Scientist: The target is a DUF393 domain-containing protein from Actinomycetes, possibly a single domain of it: MRGTLLFDGRCGFCTRSRDLLARVDRHHRVETVPYQHPGTPDRYGLTEQQLARAVWWIDEAGTPRASAAEAANYALSAALGTTLPLRFYRLPGIRWLQEALYRWVSNNRQRLPGTTPWCEREPGTCG

The starting nanobody, numbered sequentially, is: DVQLVESGGGLVQPGGSLRLSCAASESISGIKEMAWYRQGPGEQRELVAVIYNDGGTYYADSVKGRFTISRDNAKNMVYLLMSNLRPEDTAVYYCNRLSAGPWGQGTQVTVSS

In silico complex, binder last:
């Protein structure tokens, strides 16, 4: 499974999370792209508001398939080469818990430990 | 990580043309987005053009209509055809994937009369 994960490149925690995912993605199955990359929202038919609220998983055909915790599990499944994270996520109690946790993390990401935001590290990629 | 080597730069007169090449060390057929960037003297690196695996393209407004990006997945190559060059196009040009792997050395393009 391959795809693209759109993330907030102006968020230090989000960039740290992206860096960790890239380290486990040994076979380069996941393209991690900041949604601030010029042309990206229009390319996938997503608004900046949608992209600022959650990460998005774009499948191989270029279609937005999932957001938030589901997208994170798509990306993790692709990076690890197994659908086990995604299958576990799809259990009803687990789904609810992960999405609730994702919302909390998303709402509190300024308070979480992070790194240099992607757009400061790679300014040419963020318009 | 995919290693990328840029080439094809040089000195040209205004109005001239150049074709830049980007050779990848591994197959790029699985990489959805490849791009050219440039960095002028004293400036930050900026996006020039994107080519998607389905053939779609995006161009910065400053180069639209003059530059053409293309890719050859069989040869693991990405190209930038630059036409009607202007002095403001003078920069070091880099290729990379949108997820930004390690940057190559780039290729210098100088447009001067």
């Amino acid at each position: 499974m391959r795809g693209t994960l759109l993330f907030d490149g102006r968020c230090g925690f989000c960039t740290r999370s992206r860096d960790l995912l890239a380290r486990v993605d040994r076979h380069h199955r996941v393209e991690t792209v900041p949604y601030q990359h010029p042309g990206t929202p229009d390319r996938y038919g997503l608004t900046e508001q949608q992209l600022a609220r959650a990460v998005w998983w774009i499948d191989e055909a270029g279609t937005p398939r999932a957001s938030a915790a589901e997208a994170a599990n798509y990306a993790l499944s692709a990076a690890l080469g197994t659908t086990l994270p995604l299958r576990f996520y799809r259990l009803p109690g687990i789904r609810w818990l992960q999405e609730a946790l994702y919302r909390w993390v998303s709402n509190n990401r300024q308070r979480l430990p992070g790194t240099t935001p992607w757009c400061e590290r790679e300014p040419g990629t963020c318009g | 990580d995919v290693q990328l080597v840029e080439s094809g730069g040089g000195l040209v007169q205004p109005g001239g043309s150049l074709r830049l090449s980007c050779a990848a060390s591994e197959s790029i057929s699985g990489i959805k987005e490849m791009a050219w960037y440039r960095q002028g003297p004293g400036e930050q690196r900026e996006l020039v053009a994107v080519i998607y695996n389905d053939g779609g393209t995006y161009y910065a407004d400053s180069v639209k209509g003059r530059f053409t990006i293309s890719r050859d997945n069989a040869k693991n190559m990405v190209y930038l055809l630059m036409s009607n060059l202007r002095p403001e196009d003078t920069a070091v040009y880099y290729c990379n994937r949108l997820s930004a792997g390690p940057w190559g050395q780039g290729t210098q393009v100088t447009v001067s009369s």

Colleague: All structures and binding effects here are computed predictions, not measurements.

Scientist: What does p.Gly56Ser do in the binder's CDR2?

Colleague: It is predicted to be neutral relative to the starting design, which remains our reference. Gly56 only grazes target Arg43, whereas serine forms a hydrogen bond with it. The contacts don't explain why that bond brings no gain.

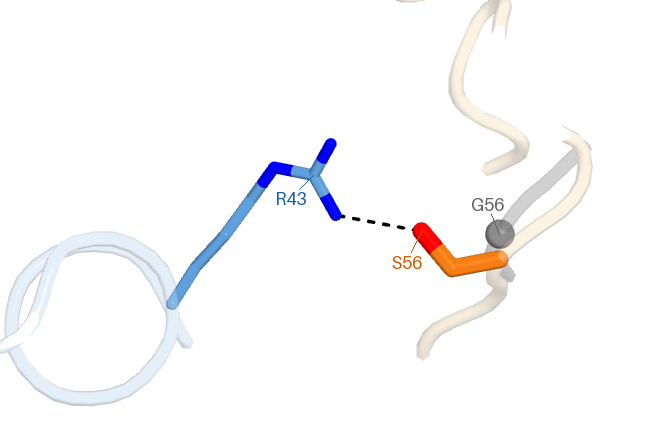
Close-up of p.Gly56Ser with target Arg43, showing the old side chain in gray, the new one in orange and target residues in blue. Here and below, any dashes link polar atoms that lie close in one sampled model; the text counts only contacts that most of the models share.

Scientist: How about p.Asp54Asn+p.Arg97Asn+p.Ser99Ile, across CDR2 and CDR3?

Colleague: That mutant is predicted to bind far worse. In the reference, binder Asp54 and Arg97 form salt bridges with target Arg43 and Glu31, respectively, while Ser99 hydrogen-bonds to Glu31 and rests against target Thr32. The mutant has no reliable placement, so its contacts are unknown. Losing two charges and a hydroxyl could all matter.

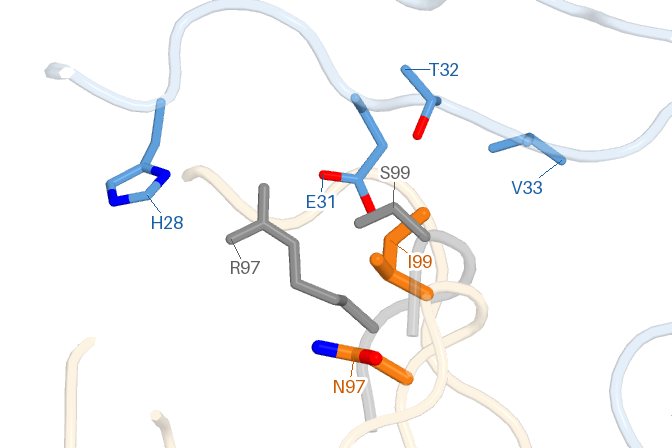
Close-up of p.Arg97Asn+p.Ser99Ile with target His28, Glu31, Thr32 and Val33.

Scientist: And p.Ile31Asn+p.Tyr58Ser+p.Leu98Met, one substitution in each CDR?

Colleague: It is predicted to be strongly deleterious. Binder Ile31 only brushes target Glu31, but Tyr58 lies against target Pro38 and Gly39, and Leu98 against target Val33 and His37. Removing a ring and swapping branched leucine for flexible methionine may loosen both patches, though the new arrangement is uncertain and the effects can't be separated.

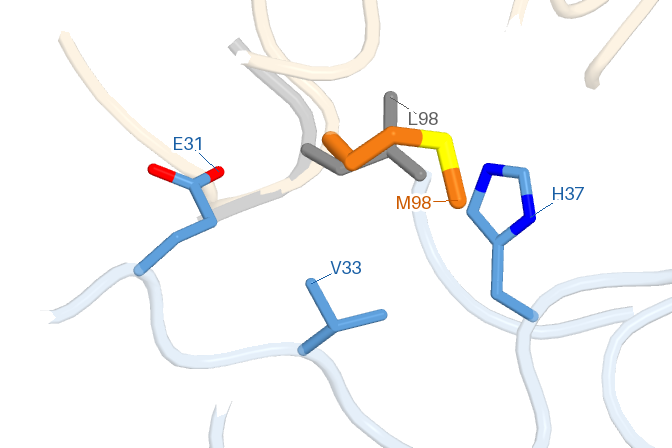
Close-up of p.Leu98Met with target Glu31, Val33 and His37.

Scientist: What happens with p.Tyr52Arg+p.Gly56Asp+p.Ser99Phe?

Colleague: Predicted binding is much worse. Tyr52, in CDR2, normally leans on target Arg43, so arginine there could bring two positive charges together. The mutant also adds an acid at position 56 and replaces the small, polar Ser99 with a ring. Without a dependable model of the complex, the cause stays open.

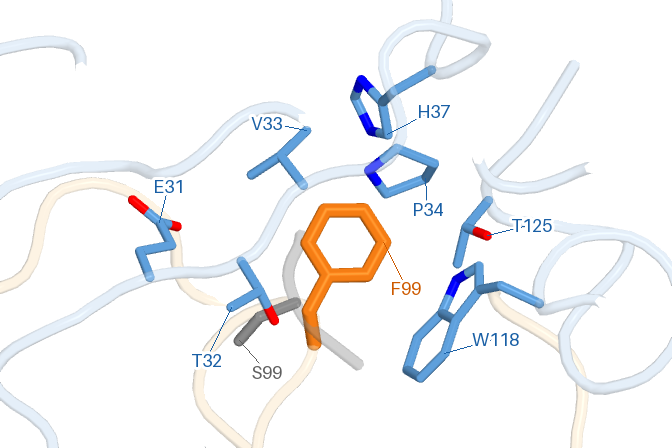
Close-up of p.Ser99Phe with target residues including Glu31, Thr32, His37 and Trp118.

Scientist: What does p.Ser99Ala do by itself?

Colleague: It is predicted to bind worse, though the drop is smaller than for those triple mutants. Alanine stays small but lacks the hydroxyl that bonds to target Glu31. That suggests polarity is useful here in this reference, although where the mutant sits is unclear.

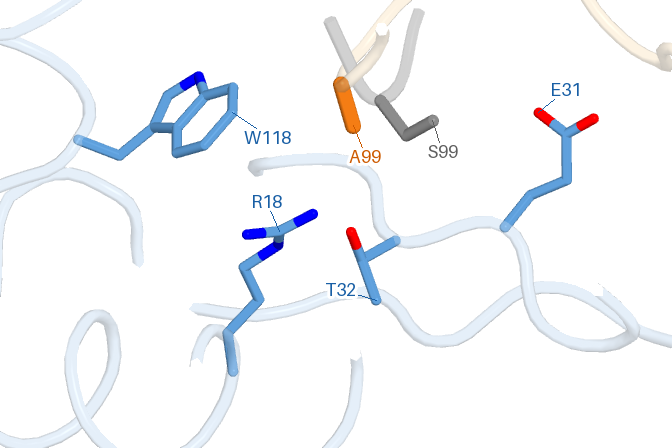
Close-up of p.Ser99Ala with target Arg18, Glu31, Thr32 and Trp118.

Scientist: How does p.Tyr52Lys+p.Gly56Ser+p.Ala100Glu fare?

Colleague: This combination is predicted to be highly deleterious. Ser56 alone is neutral, which points toward the other substitutions. Lysine replaces the ring beside target Arg43 with a like charge, and glutamate replaces a small CDR3 residue nestled against target Trp118 and Glu122. Repulsion is plausible at either site, but there is no trustworthy structure to confirm it.

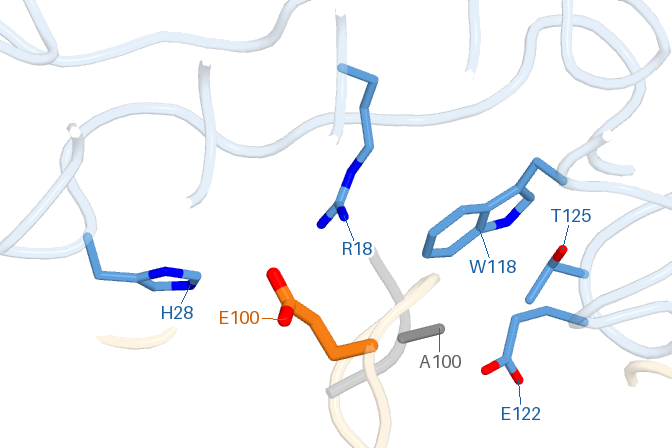
Close-up of p.Ala100Glu with target Arg18, His28, Trp118, Glu122 and Thr125.

Scientist: And p.Ser99Phe on its own?

Colleague: It is predicted to bind far worse. Like alanine, phenylalanine cannot keep serine's hydrogen bond to target Glu31, and it also needs much more room beside target Thr32. Crowding may account for the larger loss, though the ring's contacts are unresolved. This substitution could be enough to explain the earlier triple mutant containing it.

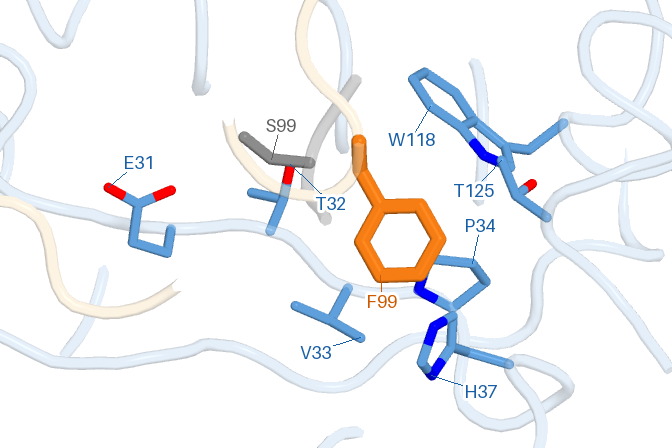
Close-up of p.Ser99Phe with target residues including Glu31, Thr32, Val33 and Pro34.

Scientist: What about p.Glu33Lys+p.Tyr58Phe+p.Ser99Met?

Colleague: Together they are predicted to be strongly deleterious. Binder Glu33, in CDR1, hydrogen-bonds to target Tyr44 but sits near the like charge of target Glu31, so lysine might seem suitable. However, positions 58 and 99 both lose hydroxyls, and 99 again gains bulk. No clear binding mode emerges, and lysine can't be judged separately.

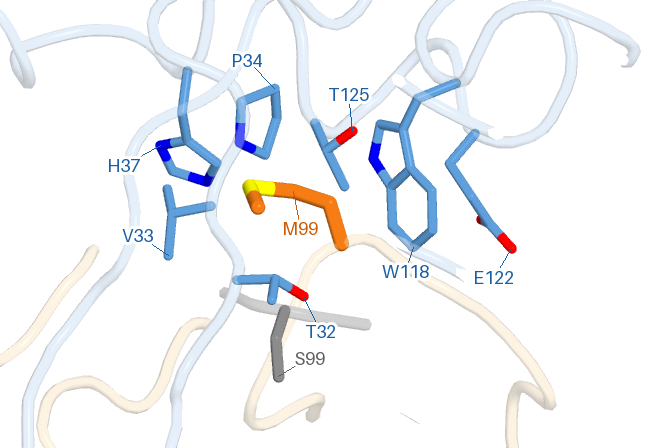
Close-up of p.Ser99Met, laid onto the earlier design's pose, with target residues including Thr32, Val33, His37 and Trp118.

Scientist: What is the effect of p.Leu98Gly in CDR3?

Colleague: The mutant is predicted to bind much worse. Glycine removes the side chain that covers target Val33 and His37, and it makes the backbone more flexible. Lost hydrophobic packing is a likely reason, inferred from the reference because the mutant can't be placed reliably.

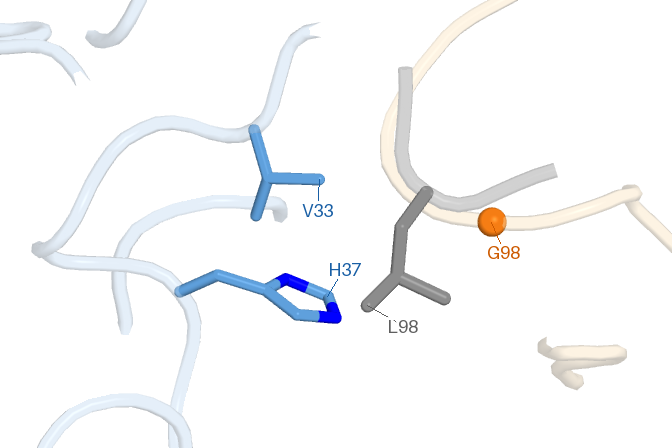
Close-up of p.Leu98Gly with target Val33 and His37.

Scientist: And p.Asp54Leu in CDR2?

Colleague: A large deleterious effect is predicted. Aspartate pairs with the positive charge of target Arg43, which leucine cannot do. Leucine's own contacts are uncertain, but the result suggests that this salt bridge helps hold the loop against the target.

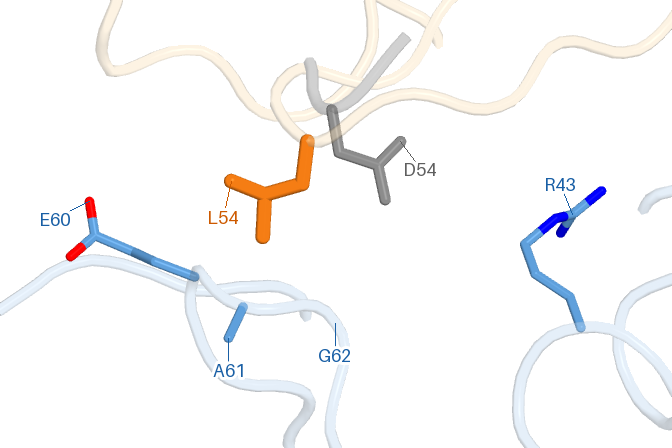
Close-up of p.Asp54Leu with target Arg43, Glu60, Ala61 and Gly62.

Scientist: In the same loop, what does p.Tyr52Ser do?

Colleague: It too is predicted to bind far worse. Tyrosine offers target Arg43 a broad aromatic face, a common partner for arginine. Serine keeps a hydroxyl but has neither the reach nor the surface. The ring probably matters, although the mutant's geometry remains unsettled.

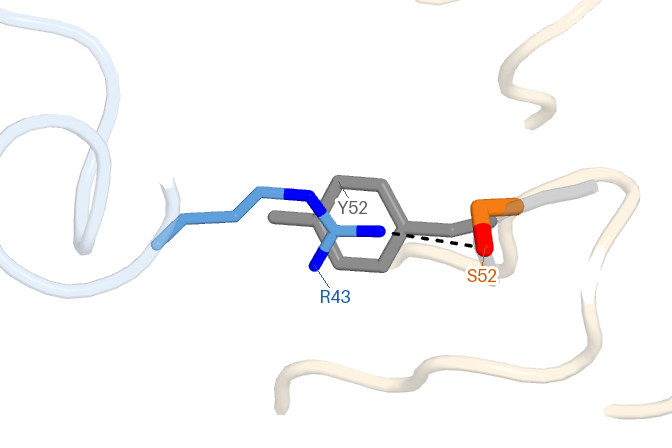
Close-up of p.Tyr52Ser with target Arg43.

Scientist: How does p.Leu98His compare with the reference?

Colleague: It is predicted to be highly deleterious, so the starting design is still the reference. Histidine has bulk, but it is flatter and more polar than leucine, and it yields no convincing complex. Taken with glycine, this suggests that target Val33 and His37 need a nonpolar partner of suitable shape.

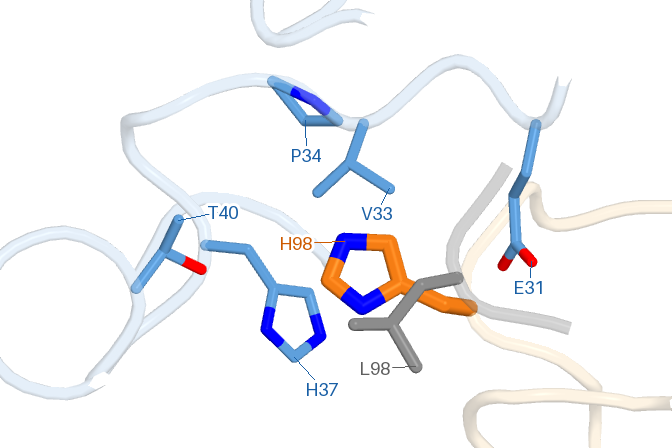
Close-up of p.Leu98His with target Glu31, Val33, Pro34, His37 and Thr40.

Scientist: What about p.Glu33Ser in CDR1?

Colleague: This mutant is predicted to bind better and becomes the reference. Glutamate's hydrogen bond to target Tyr44 goes, but so does its negative charge beside target Glu31. Serine instead hydrogen-bonds to Glu31, including through backbone. In CDR3, Arg97 loses its salt bridge to Glu31, and Ser99 trades its bond to Glu31 for one to the backbone of target Thr32. Replacing repulsion with hydrogen bonding seems to outweigh the losses.

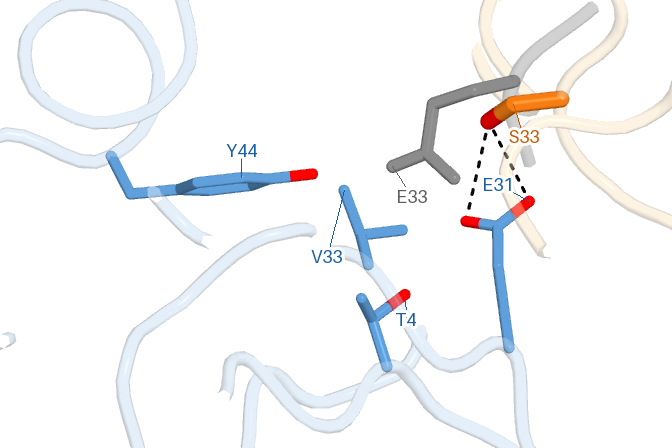
Close-up of p.Glu33Ser with target Thr4, Glu31, Val33 and Tyr44.

Scientist: With Ser33 in place, what does p.Gly56Ser do?

Colleague: Again it is predicted to be neutral, and it isn't kept. Serine once more turns a glancing contact with target Arg43 into a hydrogen bond. An added bond need not improve predicted binding, perhaps because water already satisfies both partners.

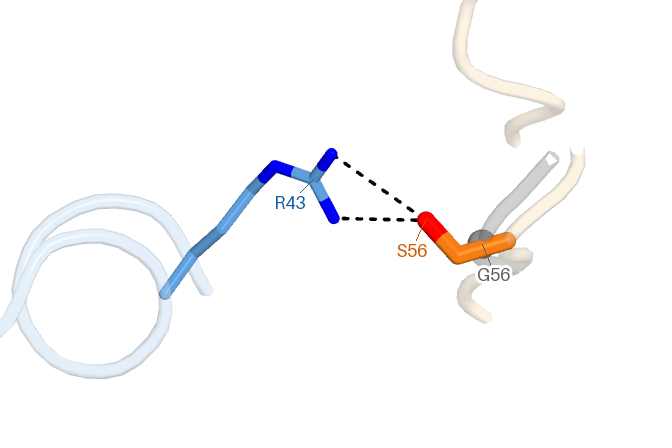
Close-up of p.Gly56Ser with target Arg43.

Scientist: And p.Ser33Gly+p.Asn53Asp+p.Arg97Lys?

Colleague: The combination is predicted to be beneficial, and all three substitutions enter the reference. Gly33 gives up serine's hydrogen bonds and only skims target Glu31. In CDR2, Asn53 has no lasting target contact, while Asp53 just reaches target Arg43. Arg97 brushes target His28, whereas Lys97 has no stable partner on the target. Elsewhere, binder Lys32 gains a hydrogen bond to the backbone of target Glu60, and Ser99 loses its bond to the backbone of Thr32.

These contacts don't clearly explain the gain. Extra negative charge near Arg43 may help, and glycine still avoids repelling Glu31, but no single substitution can take the credit.

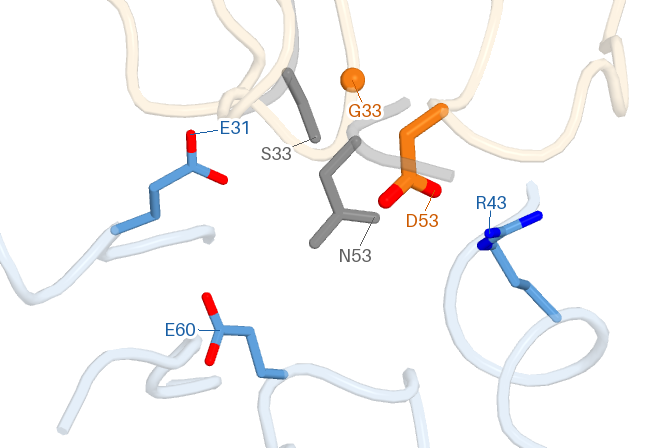
Close-up of p.Ser33Gly+p.Asn53Asp with target Glu31, Arg43 and Glu60.

Scientist: What does p.Ser99Asp do in this reference?

Colleague: It is predicted to bind about equally well, so serine stays. Both residues rest against target Thr32. Ser99 now has no hydrogen bond to the target to lose, which may be why another compact polar residue is tolerated. The earlier substitutions here belong to a different background, so they aren't directly comparable.

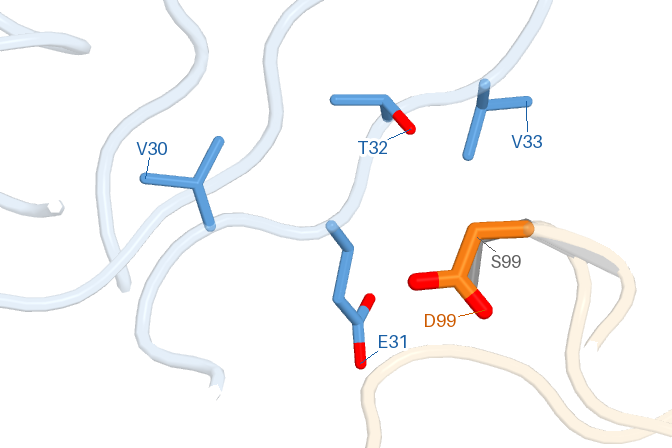
Close-up of p.Ser99Asp with target Val30, Glu31, Thr32 and Val33.

Scientist: Which design comes out best overall?

Colleague: The one carrying p.Glu33Gly+p.Asn53Asp+p.Arg97Lys relative to the start. It is predicted to bind far better than the starting nanobody, with a confidently modelled interface.

Its sequence is: DVQLVESGGGLVQPGGSLRLSCAASESISGIKGMAWYRQGPGEQRELVAVIYDDGGTYYADSVKGRFTISRDNAKNMVYLLMSNLRPEDTAVYYCNKLSAGPWGQGTQVTVSS

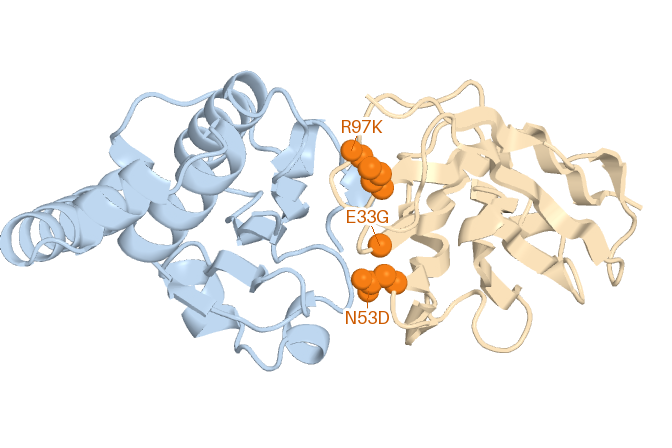
The whole final complex, with the target in pale blue, the binder in pale orange and side chains that differ from the start as orange spheres.

Scientist: So what does this target want from a binder?

Colleague: The predictions favor an aromatic ring at binder position 52 and an acid at 54, both engaging target Arg43, along with leucine at 98 against target Val33 and His37. They also favor a small, uncharged residue at 33 near target Glu31 and a compact polar one at 99 beside target Thr32.

Binder Lys32, Tyr58 and Ala100 contribute contacts too, though no single substitution tests them. The same holds for the framework: Asp1 meets target His28, Tyr37 and Leu47 meet target His37, and Gln44, Arg45 and Trp103 line the target stretch from Glu122 to Gly124.

The predictions argue against glutamate at 33, bulk at 99, and giving up the ring at 52, the charge at 54 or the nonpolar fit at 98. An extra hydrogen bond from position 56 brings no predicted benefit.